Sequence edits at the interface between a minibinder and a Nocardia acetyltransferase

The target was an acetyltransferase protein from Nocardia, with the sequence: MTEIVLRYAAEEDLPELWAMLRQSASSLGAESEFTVSMRGLREGLFGQTPELSVLVAARVYEVCGMATFYPVYSTWHGRRGIHLEDLYVLPAYRRIGVGSMLVGGLAQVALDRAYTHVRWTVRGRSTGAIDFSGSLGARYVGNTDHYDLSGAELLDAAAETRPPEESR

The starting design was a minibinder of 75 residues: PTEEEIKKNAEKDFSEGVERLKKSPIKTQILVVSVPEPYTPKEFRLYIEFLLEIRKKQGLEKYKIFIMPKSEYGK

Backbone model:
Amino acid sequence: MTEIVLRYAAEEDLPELWAMLRQSASSLGAESEFTVSMRGLREGLFGQTPELSVLVAARVYEVCGMATFYPVYSTWHGRRGIHLEDLYVLPAYRRIGVGSMLVGGLAQVALDRAYTHVRWTVRGRSTGAIDFSGSLGARYVGNTDHYDLSGAELLDAAAETRPPEESR
Amino acid sequence: PTEEEIKKNAEKDFSEGVERLKKSPIKTQILVVSVPEPYTPKEFRLYIEFLLEIRKKQGLEKYKIFIMPKSEYGK
């Protein structure tokens, strides 16, 4: 039986990664919001200008879990870190430490880059995700409301008709 | 590459990973192994098997293996 090891995702992993992201969305009741195509995911992960990085915990090419992430920079604190976007472990591999292994991998990436933290949000106040976060020693740092400017409103905002009205 | 070349690469990469771990001011239980090129699936399975065999021979099983592309290491 091949041991589970940490590694970066490869293009060969794409079908499994896509399926895990869909399953992750489904587990949050958000499957209808999961509209990324295989082609779109390939471009985002492995295209000319990758936007997202992925670690996997895998037996060679049998992916057991994955963590998608990107670097962040806090201008207020002058600190670099890693934002963990998605963490998903296949049900068959839960409660054997795969989630902790993946976060440990992100911590190693952060340390190698002289970054100071790994940060994530918990959607829907999941008690499982909260308990997992606590078990790693992660600290709750507060609420943040998220806004989205998209579609026609994004186009309107890009228009150069906004007057300079108030102090900058 | 041949099986013997893959074995030599695994030995070299593992040894470099151990040296990096020894020199690191932060001691973790993750042994990072930097690989310069992607292998085919068959070659990569063999590479991993050699890494695990080497780890066992050196009594380092407490360390988890993290295979990182060379391009990502030290970024």
């Amino acid at each position: 039986m091949t041991e589970i090891v940490l590694r970066y995702a490869a293009e060969e992993d794409l079908p499994e990664l896509w399926a895990m992201l869909r399953q992750s969305a489904s587990s949050l009741g958000a499957e209808s919001e999961f509209t990324v195509s295989m082609r779109g995911l390939r471009e985002g992960l492995f295209g000319q200008t990758p936007e997202l990085s992925v670690l996997v915990a895998a037996r060679v090419y049998e992916v057991c879990g994955m963590a998608t992430f990107y670097p962040v920079y806090s201008t207020w604190h002058g600190r670099r870190g890693i934002h963990l976007e998605d963490l998903y472990v296949l049900p068959a591999y839960r409660r054997i430490g795969v989630g902790s292994m993946l976060v440990g991998g992100l911590a190693q990436v952060a340390l190698d880059r002289a970054y100071t933290h790994v940060r994530w949000t918990v959607r829907g106040r999941s008690t499982g995700a909260i308990d997992f976060s606590g078990s790693l020693g992660a600290r709750y740092v507060g609420n943040t409301d998220h806004y989205d400017l998209s579609g026609a409103e994004l186009l309107d905002a890009a228009a150069e008709t906004r007057p300079p009205e108030e102090s900058r | 590459p041949t099986e013997e070349e893959i074995k030599k690469n695994a030995e070299k990469d593992f040894s470099e990973g151990v040296e990096r771990l020894k020199k690191s001011p932060i001691k973790t239980q993750i042994l990072v192994v930097s690989v310069p090129e992607p292998y085919t699936p068959k070659e990569f399975r063999l590479y991993i098997e050699f890494l695990l065999e080497i780890r066992k021979k050196q009594g380092l099983e407490k360390y988890k293996i993290f295979i990182m592309p060379k391009s990502e290491y030290g970024k």

The site comprised a target strand spanning Val5 to Tyr8, flanked by a helix bearing Gln108 and Arg113 and a loop bearing Val60 and Tyr61. The binder's second strand paired with the target strand, while its second helix lay against the loop. All structures and binding effects were computed from modelled interfaces, and none was measured. Each round edited the best binder so far, called the reference.

1. Pro41Lys and Phe44Trp changed second-helix residues that both touched target Tyr61, with Phe44 also meeting Arg7, while Lys75Arg changed the last residue, which grazed target Arg113. The variant ranked lower. Lys41 reached target Glu12 as well as Tyr61, but Trp44 held no steady contact and Arg75 lay near Arg113. Lost packing and repulsion between like charges may both have contributed.

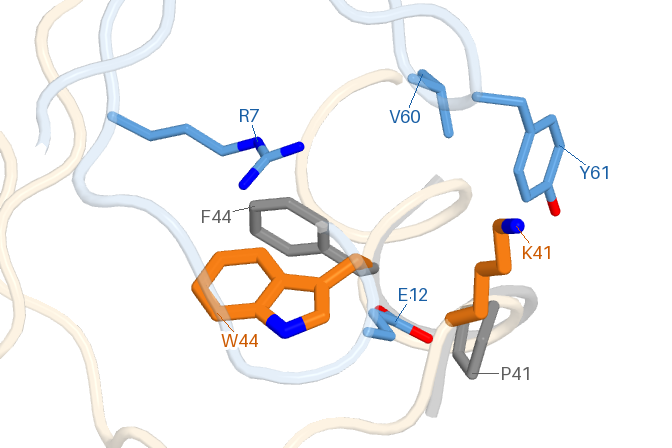
Pro41Lys and Phe44Trp are shown with old side chains in gray, new ones in orange and target Arg7, Glu12, Val60 and Tyr61 in blue. The close-ups each come from a single predicted structure, whose polar contacts are dashed; the text counts only contacts that most of the models share.

2. Phe44Leu removed the ring lying against target Arg7 and Tyr61, and Glu49Lys reversed the charge of a second-helix residue with no steady contact. The pair was predicted to be beneficial and entered the reference. Leu44 only brushed Arg7, whereas Lys49 lay against target Val60 and hydrogen-bonded to Tyr61. Lysine's long stem and polar tip plausibly suited this loop, although neither edit was tested alone.

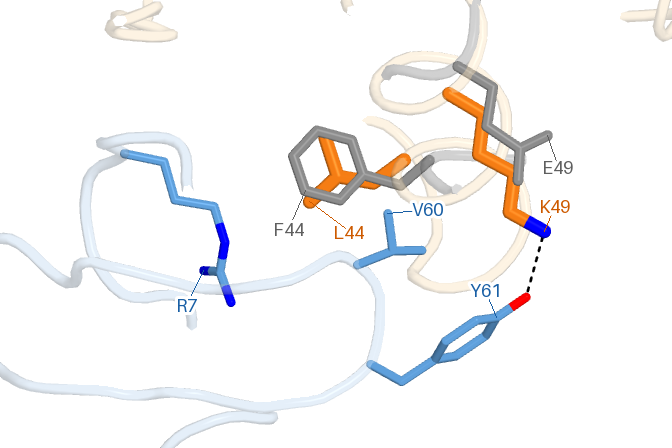
Phe44Leu and Glu49Lys are shown with target Arg7, Val60 and Tyr61.

3. Thr28Gln altered a loop residue grazing target Gln108, and Arg45Phe a helix residue against target Val60 and Tyr61. Phe66Tyr added a hydroxyl to the second-strand ring seated in a pocket of target Leu6, Arg7, Tyr8, Leu55, Gly105, Gln108 and Val109. This design ranked far lower. No binding arrangement could be modelled reliably, so contacts offered no explanation, though a hydroxyl may have fitted poorly in the largely nonpolar pocket.

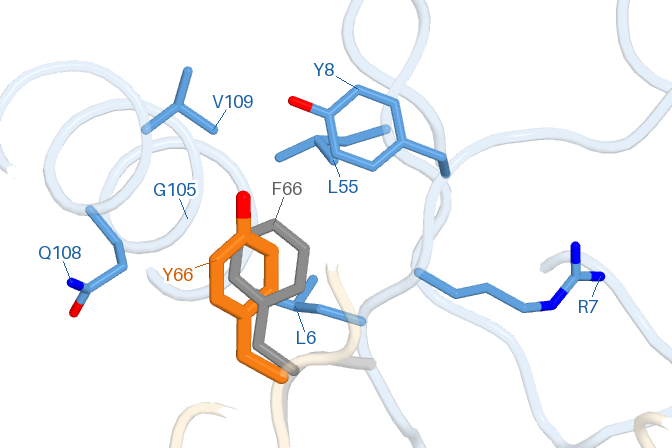
Phe66Tyr is shown with target Leu6, Tyr8, Leu55, Gln108 and Val109.

4. Ile30Val shortened a first-strand residue touching target Gly104 and Gln108. In the second strand, Ile67Gln changed a residue whose backbone bonded to target Leu6, and Pro69Lys one resting on target Tyr8. The combination was predicted to be strongly deleterious. Gln67 kept the backbone bond and met target Val5, but Val30 lost Gly104, Lys69 left Tyr8, and binder Glu72 lost its salt bridge to target Arg113. These losses may have added up.

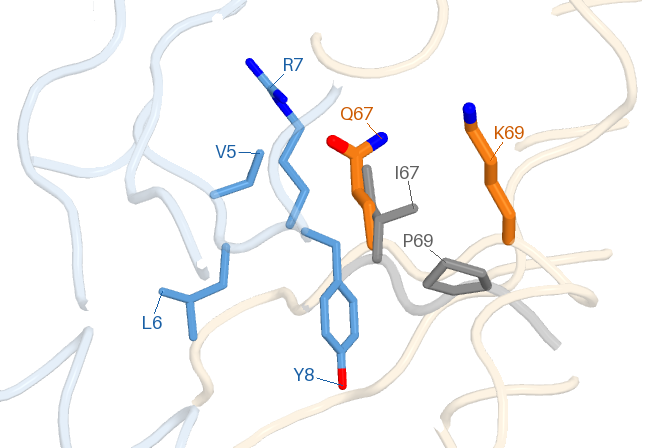
Ile67Gln and Pro69Lys are shown beside target Val5 to Tyr8.

5. Leu44Gln, Ile48Leu and Ile67Leu changed residues that, respectively, brushed target Arg7, touched target Val5 and Val60, and paired with target Leu6. The result ranked below the reference. Leu67 preserved the pairing, but Gln44 made no steady contact, and binder Leu48 and Lys49 both lost Val60. New polar contacts elsewhere apparently did not compensate for poorer coverage of this nonpolar residue.

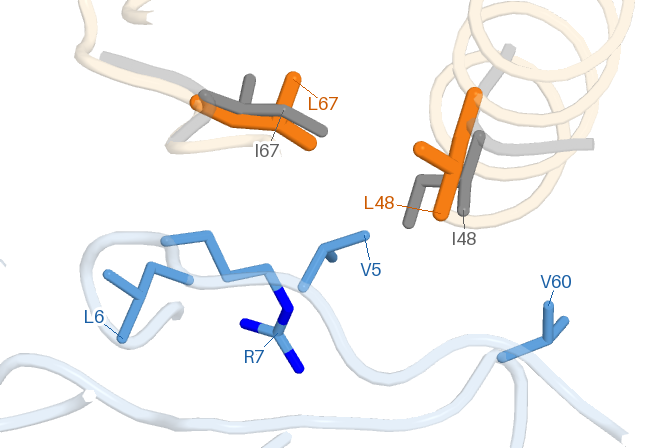
Ile67Leu and Ile48Leu are shown with target Val5, Leu6, Arg7 and Val60.

6. Thr28Ser trimmed the loop residue grazing target Gln108. In the second strand, Lys64Thr replaced a residue on target Met101, and Ile65Leu one that touched target Val5 and paired with Leu6. These edits were predicted to strengthen binding and were carried forward. Ser28 hydrogen-bonded to Gln108, Thr64 touched both Leu6 and Met101, and Leu65 kept the earlier contacts. Binder Arg45 also gained a salt bridge to target Glu12, and binder Ile67 met Val5. Closer packing along the paired strands was one likely contributor.

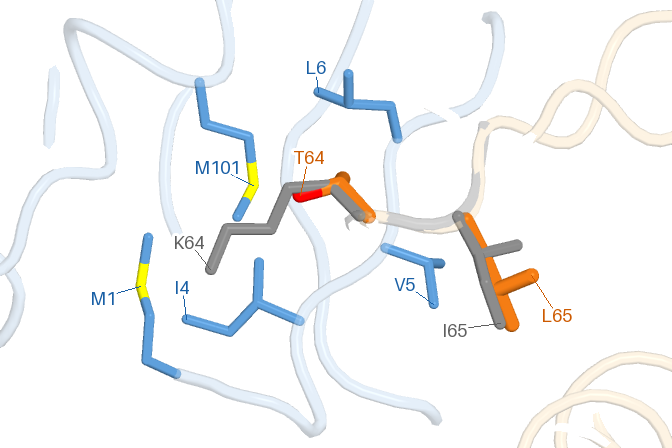
Ile65Leu and Lys64Thr are shown with target Ile4, Val5, Leu6 and Met101.

7. Ser28Tyr and Lys49Val replaced the hydrogen-bond partners of target Gln108 and Tyr61, and Phe66Ile replaced the ring in the pocket. The set was predicted to weaken binding. Tyr28 rested on target Leu111, Val49 kept only target Val60, and Ile66 reached only target Leu6. A poorly filled pocket and the missing hydrogen bonds were both plausible causes.

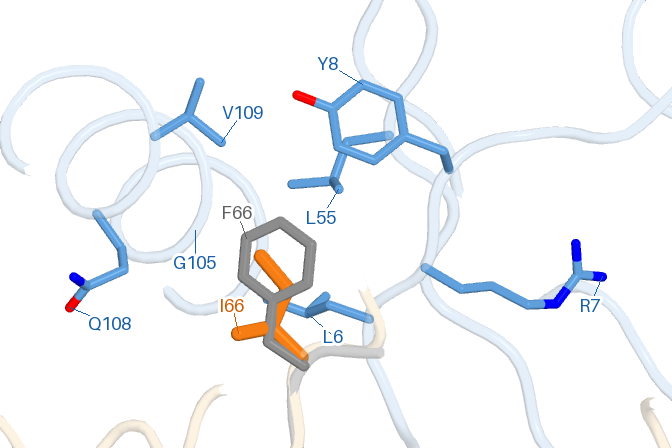
Phe66Ile is shown with target Leu6, Tyr8, Leu55, Gln108 and Val109.

8. Ile30Leu and Val32Ala changed first-strand residues on target Gln108, the former also touching Gly104, while Ile67Val shortened a side chain on target Val5. The variant ranked far lower. Leu30 exchanged Gly104 for target Leu6, Ala32 lost contact, and Val67 retained only its backbone bond. Binder Tyr73 also left target Asp112. The smaller side chains may have loosened the interface or the binder's own fold.

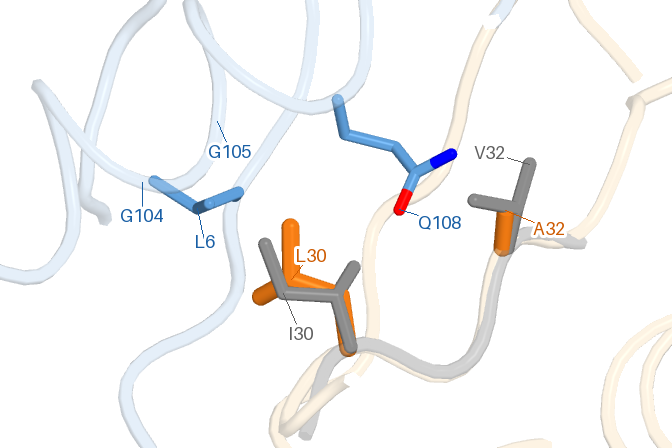
Ile30Leu and Val32Ala are shown with target Leu6, Gly104, Gly105 and Gln108.

9. Lys8Glu in the first helix, with Ser34Val and Val35His in the first strand, changed residues that had no steady contact with the target. The design ranked higher and became the reference. None of the new residues engaged the target either. Binder Met68 settled against target Tyr8, but it had also done so in rounds 7 and 8, so the contacts did not explain the gain.

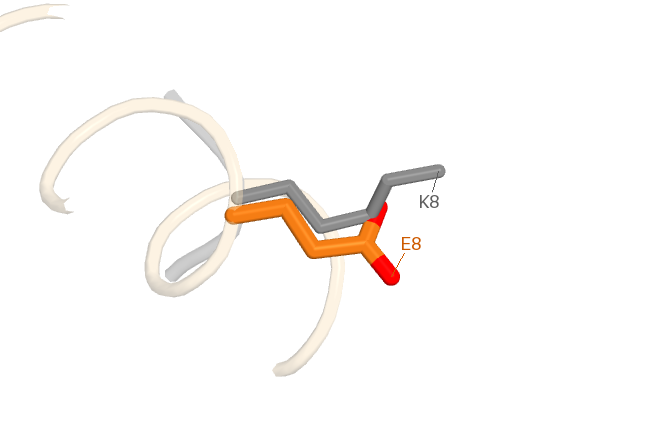
Lys8Glu is shown with no target residue near enough to be drawn.

10. Glu37Asp shortened a loop residue outside the interface, and Phe66Leu replaced the ring occupying the pocket. The pair was predicted to be neutral, and the reference stood. Asp37 made no contact, while Leu66 touched target Leu6, Leu55 and Gln108. Leucine reached more of the pocket than isoleucine had, perhaps enough to substitute for the ring.

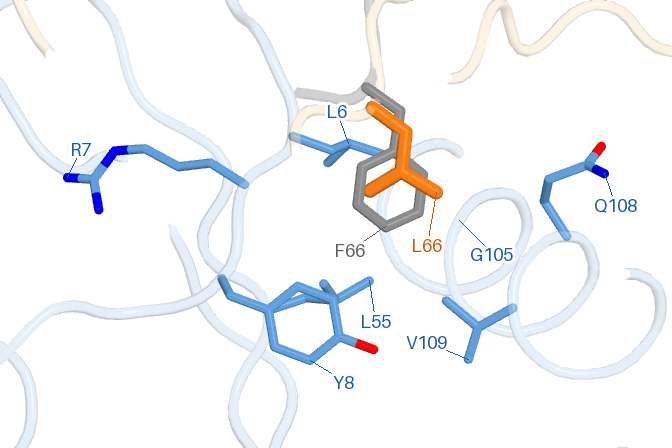
Phe66Leu is shown with target Leu6, Tyr8, Leu55, Gln108 and Val109.

11. Phe66Asn made the pocket residue polar. In the binder's tail, Glu72Phe replaced a residue that touched target Tyr8 and bridged to Arg113, and Lys75Leu one lying against Arg113. The edits were predicted to weaken binding greatly. Asn66 touched only target Leu6 and Leu75 disengaged, although Phe72 spread over target Tyr8, Phe69, Val109 and Arg113. The new packing probably could not offset leaving a small amide at a nonpolar pocket.

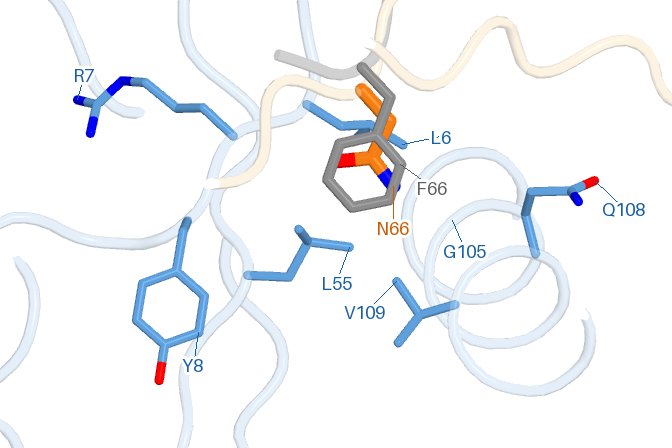
Phe66Asn is shown with target Leu6, Tyr8, Leu55, Gln108 and Val109.

12. Ile30Ser and Ile67Thr put small polar residues in place of isoleucines, the first on target Gly104 and Gln108 and the second on target Val5. The variant ranked about level with the reference and was not retained. Ser30 scarcely reached Gln108, and Thr67 kept only its backbone bond to target Leu6. These isoleucine contacts thus seemed dispensable, suggesting that their loss alone did not account for rounds 4 and 8.

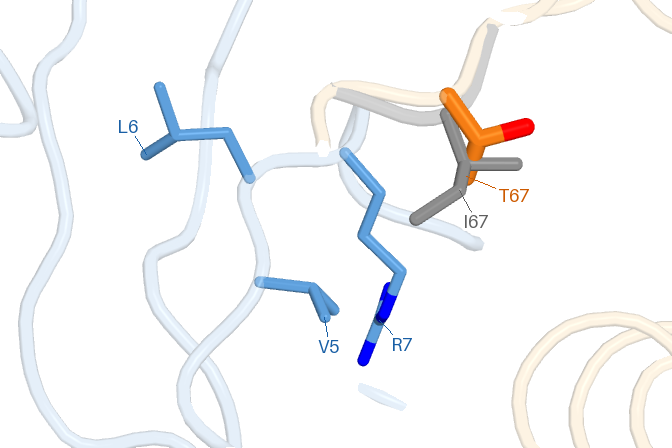
Ile67Thr is shown beside target Val5, Leu6 and Arg7.

13. Arg45Leu, Leu52Phe and Arg55Lys changed second-helix residues that, respectively, bridged to target Glu12, touched target Val5 and bonded to the backbone of target Thr2. The combination was predicted to be deleterious. Leu45 stayed on target Val60 and Tyr61 without the salt bridge, while Phe52 and Lys55 engaged target Glu3, the latter through a salt bridge. Binder Lys49 lost its hold on the target loop, so the helix appeared to have traded useful contacts for less useful ones.

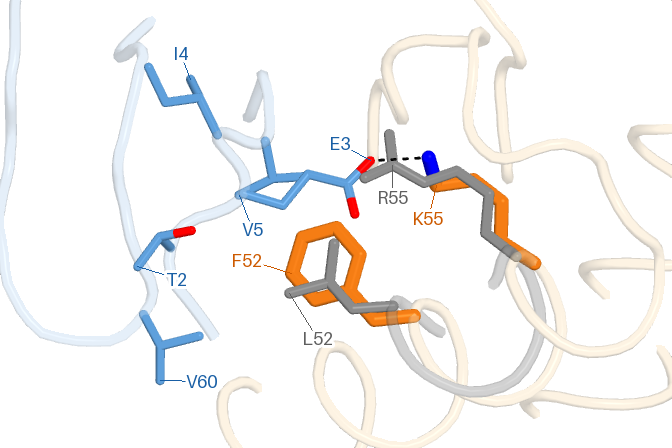
Leu52Phe and Arg55Lys are shown with target Thr2, Glu3, Val5 and Val60.

14. Glu61Asp and Pro69Ala changed residues in slight contact with target Thr2 and Tyr8, respectively, and Tyr73Lys one resting on target Asp112. The predicted effect was neutral, leaving the reference unchanged. None of the new residues held a steady contact, and binder Glu72 and Lys75 parted from target Arg113. These peripheral interactions apparently contributed little on balance.

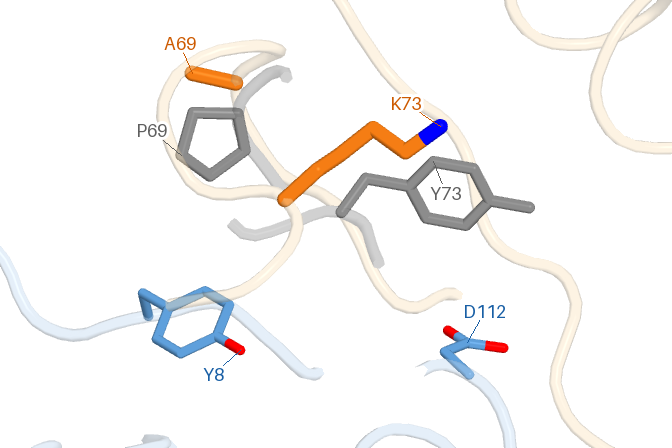
Tyr73Lys and Pro69Ala are shown with target Tyr8 and Asp112.

15. Glu72Lys and Lys75Asp reversed the tail charges beside target Arg113, to which Glu72 bridged and against which Lys75 lay. The design ranked about the same and was not adopted. Lys72 stayed on target Tyr8, and Asp75 grazed target Arg113 and Tyr115. Losing both an attraction and a repulsion may have cancelled out, or neither may have mattered much.

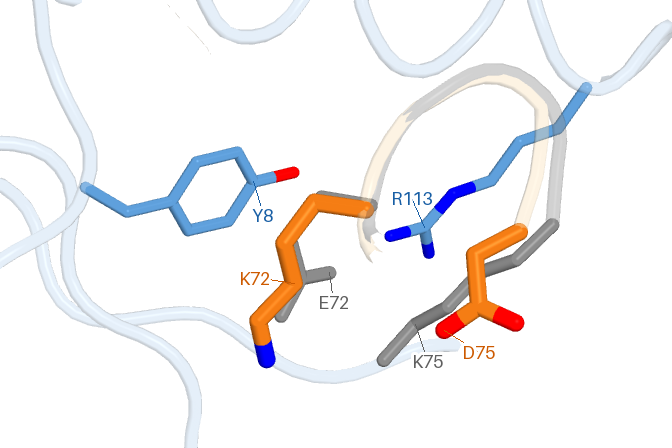
Glu72Lys and Lys75Asp are shown with target Tyr8 and Arg113.

16. Lys49Phe replaced the lysine on target Val60 and Tyr61, while Leu65Val and Ile67Tyr changed the strand residues that touched target Val5 and paired with Leu6. The variant ranked lower. The pairing survived, Val65 kept Val5, and Tyr67 shifted to target Arg7, but Phe49 made no steady contact. Loss of the loop interactions was a likely cause, consistent with round 13.

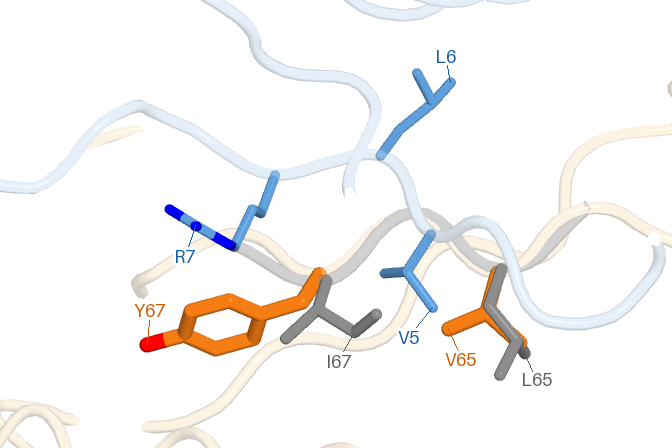
Ile67Tyr and Leu65Val are shown beside target Val5, Leu6 and Arg7.

17. Ile26Phe enlarged a loop residue on target Leu111, Ile67Arg placed a charge where isoleucine had touched target Val5, and Glu72Leu removed the acidic partner of target Arg113. The set was predicted to be strongly deleterious. Phe26 remained on Leu111, Arg67 kept only its backbone bond, and Leu72 kept only target Tyr8. Similar losses had been tolerated before, so the contacts did not explain so large a drop. A positive charge near target Arg7 was one possible cause.

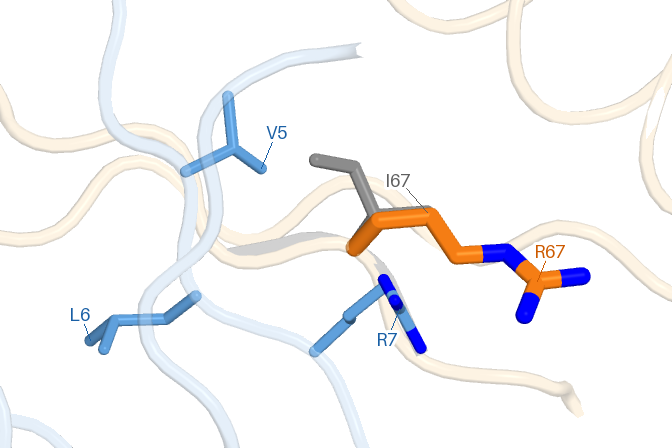
Ile67Arg is shown beside target Val5, Leu6 and Arg7.

The best design was the reference established in round 9: PTEEEIKENAEKDFSEGVERLKKSPIKSQILVVVHPEPYTPKELRLYIKFLLEIRKKQGLEKYTLFIMPKSEYGK

It carried Lys8Glu, Thr28Ser, Ser34Val, Val35His, Phe44Leu, Glu49Lys, Lys64Thr and Ile65Leu. It ranked far above the starting design, and its interface was predicted with confidence.

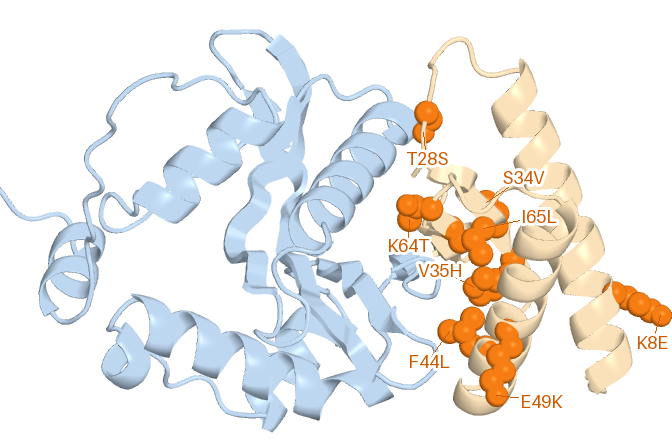
The final complex is shown with the target in pale blue, the binder in pale orange and side chains differing from the start as orange spheres.

Because edits always came in groups, the preferences of individual positions remained inferences. The predictions favored a binder strand that paired with target Leu6 through the backbone of positions 65 and 67, with threonine at 64 and leucine at 65 adding packing. They favored phenylalanine at 66 for the adjoining pocket, with leucine tolerated. In the binder's second helix, they favored long basic residues, Arg45 against target Glu12 and Lys49 against target Val60 and Tyr61, alongside aliphatic residues at 48 and 52 over target Val5. Binder Ser28 and Val32 supplied a hydrogen bond and packing at target Gln108, whereas binder position 30 and the tail charges appeared permissive. The changes to avoid, as judged from lower-ranked combinations, were tyrosine, asparagine or isoleucine at 66, nonpolar replacements at 45 or 49, and possibly alanine at 32 or arginine at 67.